# Antibody mutations against a DinB-like domain-containing protein

This site on a DinB-like domain-containing protein poses a mixed chemical problem. Its helices and loops place hydrophobic side chains beside charged residues and exposed backbone, so an antibody Fv must cover nonpolar surface while leaving polar groups paired or open to water. All structures and binding effects described here are predicted by computation rather than measured in a laboratory.

Target sequence: MELLIKELKKLLIGGGAHVGLKDAAADIPFAMLGERPHGLPYSIWQLVEHIRIAQWDMLEFSKDGNHKSPKWPDEYWPEENAPADKNSWDKTLKQIDDDLNEFIELIQKRDLYEPIPHGSGQNILREAFQIADHAAYHIAEIVVIRRLLGIWK

Starting Fv: VH: QVQLQQSGPRLVRPSQTLSLTCAISGDSISSKYVLWSWIRQSPSRGLEWLGRTLARLPGSNEYAVSVKSRITVNPDTSRNQFTLQLNSVTPEDTALYYCARVHVEPDASYLDYWGQGTLVTVSS VL: QSALTQPASVSGSPGQSITISCTGTSSDIGGNDGVTWYQQHPDKAPKVLLYYVSKRASGVSSRFSGSKSGNTASLTISGLQAEDQADYHCSSASPYGRFVFGGGTKLTVL

Folding the sequences together gives this model.
């Protein structure tokens, strides 16, 4: 159990064999957050906010029997290509970090194998894998877009 | 040191196309963390941003709403230069035209190198 | 009219401090720290004075300072000197890489 939690923390934080979200979303010029290169369907903003919404949804589902998930798929995505302002961008990044830390605390306190009482058979282990897997998928898209825009490292 | 050298005609007749060229020395048009922009200035409107190009992605240009239907900014990586074309000009397009480099940072974007300016008069 | 509002002119005497305002929307100014100030002398291209609201460009005197409160950014020039007589422009950049400028402020040093 302790080793499993240790490995889950590594996956959730990222930065092992490939960059994690903290590095992939660090130091992005505000003026480029709304760009969708070559007509790709998502901007950096849309991808990062999508990661936030999905992670937040899985955290709240794990905690709260009264949580109502967003409507798939449209409510998991922001409508606008860019944040309303710089403060909105900064708040999204902070909320991702805060919610991730809260989820990491949750996995240390909960039985990972027990079904979540208000779910349909889901347990905390499943949610942890989905948060990590979903983030890694979209982090790769963020890095590709940053390379296309000439704003990657 | 980065230098931007402008060229192009100074007199353009109404309904014709205004064309200007900006040649870059001391930097590459494809450099990371930069965009390339055109700005104009008149006594009545002050500084007016017209548009910018990202040379890595020419189809990803942005233009000011006021000129969007008439403007094209084209990078030319082989010559390390970029152009402004403004179609169907009227006397209201008479202005001092500048090209500039946009430096982008996480928290700021600003025009750090400017061309010398080209006063374009639109008149019969 | 300009997306950002500046006074058309301000004046001051040598040694005084003056402040030039730049007012916009929450998306242009209030929630956007990407505010830039340019100085433009006659027959010259503008040059950057301040960016990120208050950071001075290389070689710019500490007499130039910037701040922001609500939807208004301010440029303050202390110890006013004759060579400060120029036009001053504010700008901000959108997350789409579009720029907006203020209408400009002519500073006269009396």

Numbering is sequential along each chain, and antibody residues are marked VH or VL. Each candidate is built on, and compared with, the best design so far, called the parent.

## 1. VH D107S with VL S94L

VH D107S with VL S94L is expected to leave affinity about unchanged. Serine gives up the packing and salt bridge between VH D107 and target K86. VL 94 only grazes target F30 and A31 as either residue, while VL Y96 gains a backbone hydrogen bond to target A31. The salt bridge may be worth little, or the new bond may offset its loss. Neither mutation is kept.

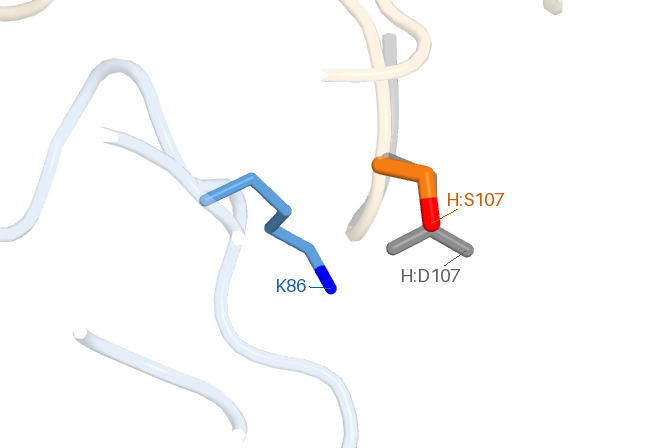
VH D107S near target K86, with the old side chain gray, the new one orange and the target blue. Only one of the repeated predictions is pictured each time, with dashes for its possible hydrogen bonds; only those that persist from model to model count as bonds in the text.

## 2. VH L57V/D107W with VL G31K

Combining VH L57V/D107W with VL G31K is expected to reduce affinity sharply, so the parent stays. In the parent, VH L57 rests against target P37, H38, L148 and L149, VH D107 pairs with target K86, and VL G31 forms backbone hydrogen bonds with target K86 and N87. The candidate has no reliable pose. Removing an acid and adding lysine near target K86 could be unfavorable, but no mutation is isolated.

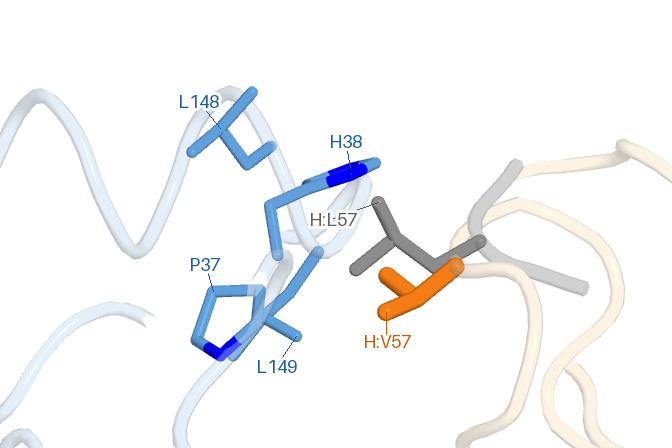
VH L57V beside target P37, H38, L148 and L149.

## 3. VH Y33F with VL Y96G

VH Y33F with VL Y96G underperforms badly in silico and is dropped. VH Y33 covers target P29 and I151 and hydrogen-bonds to the backbone of target G150 and I151, while VL Y96 lies against target G34, N81 and A82. The candidate cannot be placed confidently, so the missing VH hydroxyl, the missing VL ring or both could be responsible.

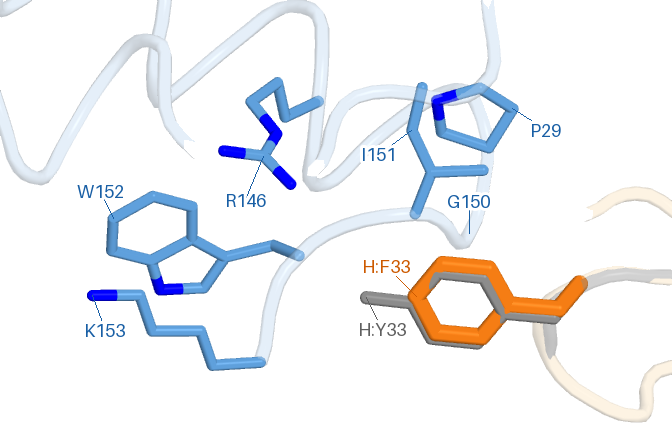
VH Y33F with target P29, G150, I151 and their neighbors.

## 4. VH Y33Q/L57I with VL Y96R

VH Y33Q/L57I with VL Y96R is expected to hurt greatly, and the parent stands. Flexible polar side chains replace the same tyrosines, and isoleucine shifts the branching at VH 57. Lost aromatic packing is a plausible cause, though there is no dependable pose to confirm it.

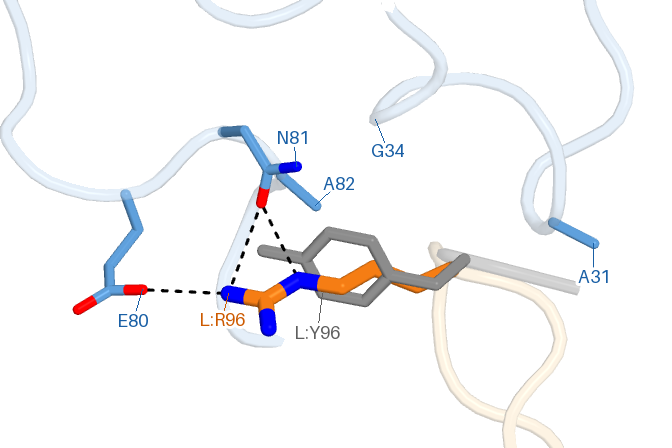
VL Y96R near target A31, G34, N81 and A82.

## 5. VH P106D with VL N32V

A large drop in affinity is expected from VH P106D with VL N32V, and neither is retained. VH P106 contacts target D27 and makes a backbone hydrogen bond with target F30, whereas VL N32 is peripheral. The new geometry is uncertain, but aspartate may loosen the loop and repel target D27.

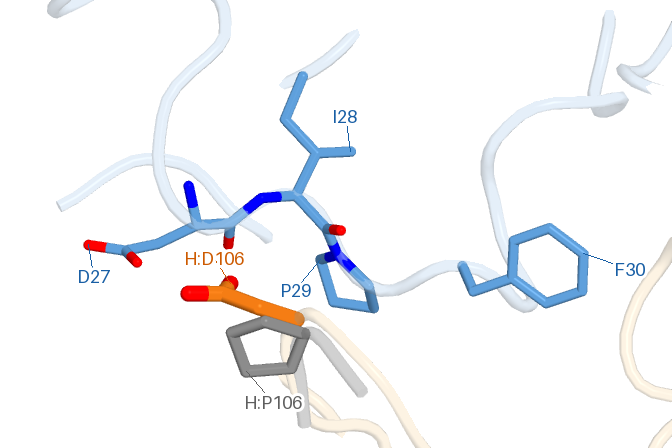
VH P106D laid onto the parent's pose beside target D27, I28, P29 and F30.

## 6. VL S94V/P95Y

In silico, VL S94V/P95Y underperforms by a wide margin and is set aside. VL P95 sits against target F30 and A82, its backbone bonded to target G34, while VL S94 makes only glancing contact. Tyrosine may be too bulky here, although the paired mutations and the lack of a trustworthy pose leave that open.

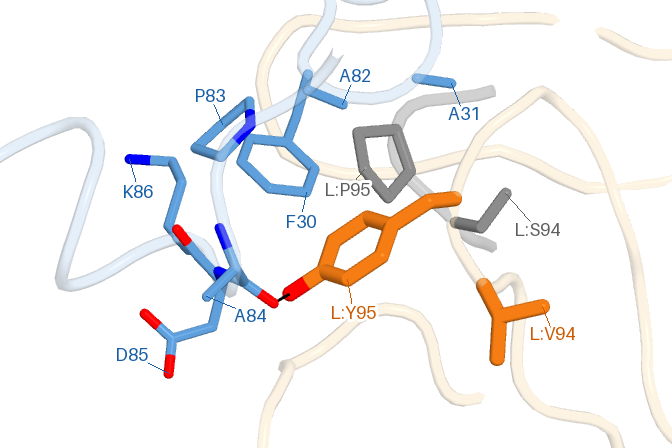
VL S94V/P95Y near target F30, A31, A82 and P83.

## 7. VH L57T/E105S with VL S26N

VH L57T/E105S with VL S26N is expected to enhance affinity and becomes the parent. VH T57 keeps contact with target P37 and H38, trading leucine's packing against target L148 and L149 for a hydrogen bond to the L148 backbone. VL N26 gains a hydrogen bond to target D85, and VH 105 remains marginal.

These polar gains may outweigh the losses elsewhere: the backbone bond between VH P106 and target F30, and the packing and salt bridge between VH D107 and target K86. No single mutation can be credited.

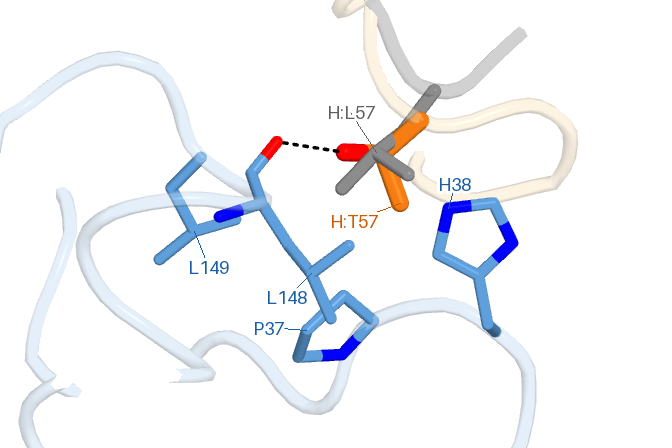
VH L57T among target P37, H38, L148 and L149.

## 8. VH R56Q/T57P

VH R56Q/T57P is expected to hurt severely and is discarded. In the parent, VH R56 leans on target G150 and VH T57 bonds to the target L148 backbone. Proline cannot donate a hydrogen bond and may distort CDR-H2, but no reliable pose is available to test that idea.

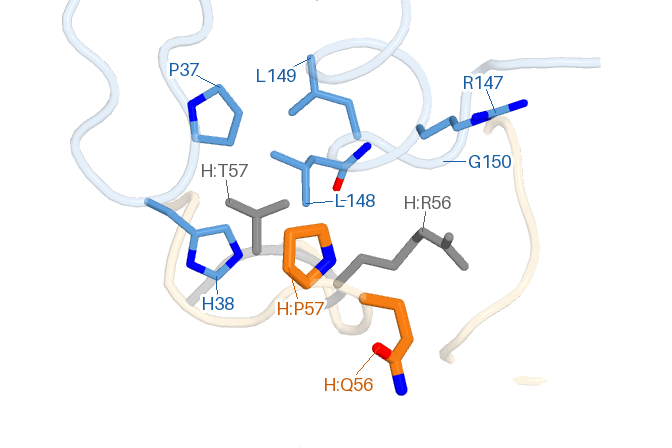
VH R56Q/T57P beside target P37, H38 and R147 through G150.

## 9. VH Y33N/P58V

The VH Y33N/P58V candidate strongly underperforms in silico, leaving the parent in place. Its position on the target is unresolved. VH P58 only brushes target H38, whereas VH Y33 has substantial contacts with target P29 and I151 that a short asparagine probably cannot reproduce. Removing the proline could also change the loop's shape.

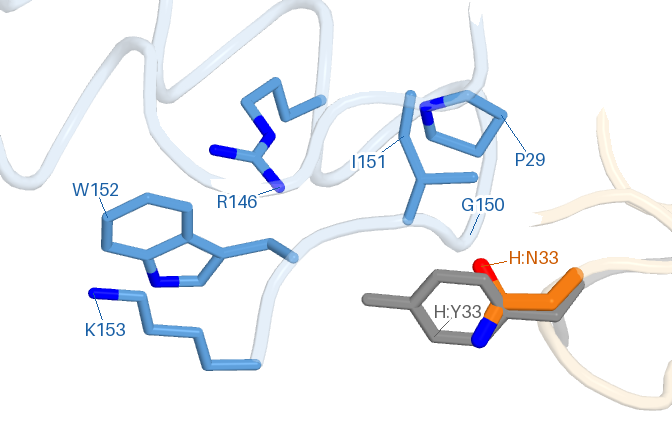
VH Y33N with target P29, R146 and G150 through K153.

## 10. VH V104M with VL G34Y

VH V104M with VL G34Y outperforms the parent in silico, and both carry forward. Valine at VH 104 contacts target P29, while the longer methionine also reaches target A31 and M32. VL 34 goes from having no stable contact to lying against target F30 and K86. An aromatic ring suits both phenylalanine and the hydrocarbon stem of lysine, so added nonpolar coverage at either position may explain the gain.

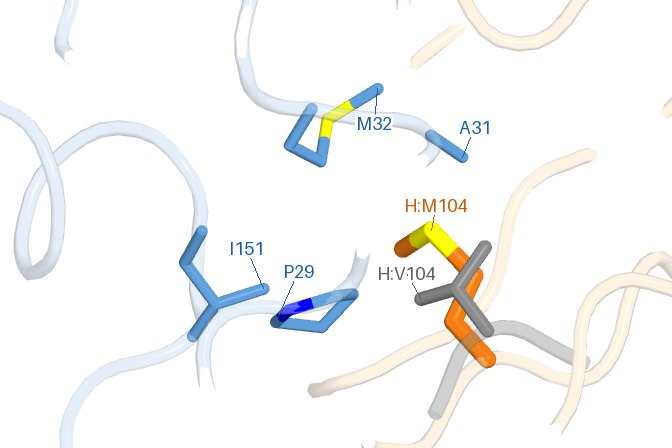
VH V104M beside target P29, A31, M32 and I151.

## 11. VL D33Y/P95S

VL D33Y/P95S performs on a par with the parent in silico and is not adopted. VL Y33 adds packing against target K86. VL S95 gains a hydrogen bond to the target P83 backbone but loses contact with target A82 and the backbone bond to target L33. The VH T57 bond to target L148 also disappears, along with packing of VH M104 on target A31 and VL Y96 on target G34. Gains and losses seem to cancel.

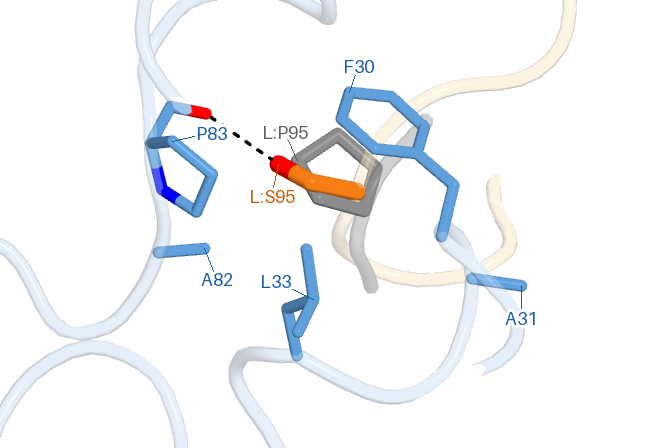
VL P95S near target F30, L33, A82 and P83.

## 12. VH K32S/T57S

VH K32S/T57S is expected to reduce affinity, so the parent is kept. Shortening VH K32 removes hydrogen bonds to the backbone of target W152 and K153 and most contact with target G150. VH S57 touches and hydrogen-bonds to target H38 but loses target P37 and L148, and VH M104 loses target A31. A new bond from VH Y33 to the target K153 backbone apparently fails to compensate.

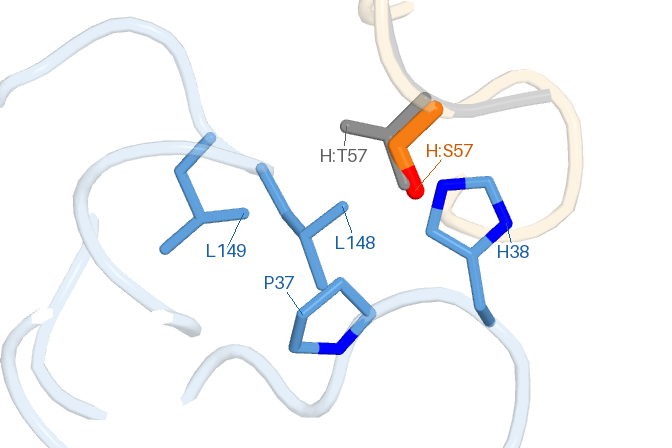
VH T57S with target P37, H38, L148 and L149.

## 13. VH S60G with VL P95L

Together, VH S60G and VL P95L are expected to help, giving a new parent. Glycine forfeits the hydrogen bond to target E35. Leucine retains target F30 and A82 but loses packing on target P83 and backbone bonds to target L33 and G34.

Elsewhere, VH P58 settles against target H38 and VL Y96 gains a backbone bond to target A31. However, VH M104 loses target A31, and the bonds from VL N26 and G31 to target D85 and K86, respectively, vanish. The contacts do not readily explain the improvement.

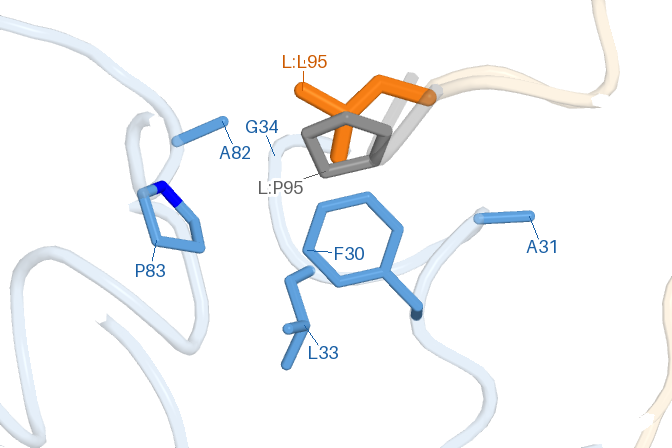
VL P95L among target F30, L33, G34, A82 and P83.

## 14. VH M104L with VL Y34W/Y96K

VH M104L with VL Y34W/Y96K is expected to reduce affinity greatly and is rejected. VH L104 preserves contact with target P29 and M32, while VL W34 keeps target F30 but loses target K86. VL K96 scarcely reaches the target, surrendering tyrosine's packing on target G34 and E35 and its backbone bond to target A31. That loss is a likely contributor, consistent with candidates 3 and 4, though it is never tested alone.

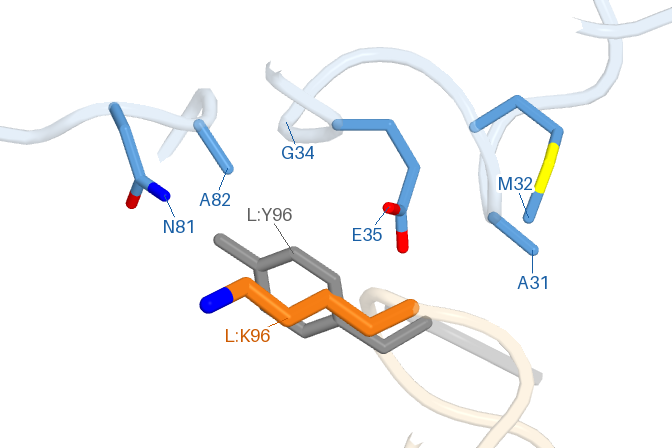
VL Y96K near target A31, G34, E35 and A82.

## The resulting design and the target's preferences

Candidate 13 is the best overall and far outperforms the start in silico, with a confidently modelled interface. It carries VH L57T/S60G/V104M/E105S and VL S26N/G34Y/P95L.

Final Fv: VH: QVQLQQSGPRLVRPSQTLSLTCAISGDSISSKYVLWSWIRQSPSRGLEWLGRTLARTPGGNEYAVSVKSRITVNPDTSRNQFTLQLNSVTPEDTALYYCARVHMSPDASYLDYWGQGTLVTVSS VL: QSALTQPASVSGSPGQSITISCTGTNSDIGGNDYVTWYQQHPDKAPKVLLYYVSKRASGVSSRFSGSKSGNTASLTISGLQAEDQADYHCSSASLYGRFVFGGGTKLTVL

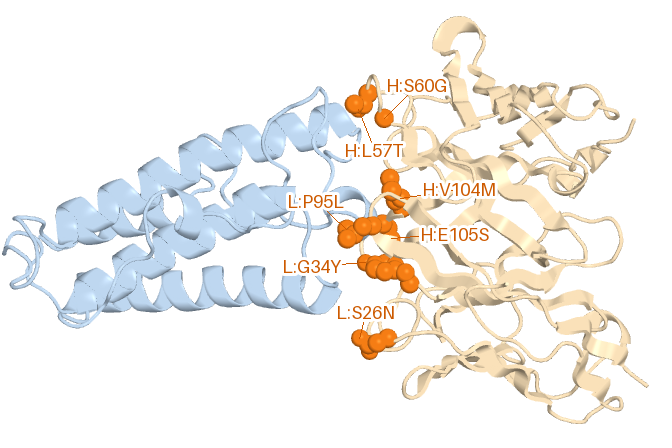
The whole final complex, with the target pale blue, the Fv pale orange and side chains that differ from the start as orange spheres.

The predictions favor nonpolar coverage around target P29, F30 and M32, supplied by tyrosines at VH 33 and VL 34, methionine at VH 104, and leucines at VH 35 and VL 95. They also favor tyrosine at VL 96, against target G34 and E35. Exposed target backbone appears to suit donors with enough reach, namely VH K32, Y33 and T57. VH L54 against target L149 and the VH R52 salt bridge to target E35 are present in both the starting and final designs but are untested.

Because mutations come in groups, these preferences remain inferences. The salt bridge to target K86 and the VH S60 hydrogen bond look dispensable. The predictions disfavor combinations that replace VH Y33 or VL Y96, shorten VH K32, put valine, isoleucine or proline at VH 57, or introduce aspartate at VH 106 or tyrosine at VL 95.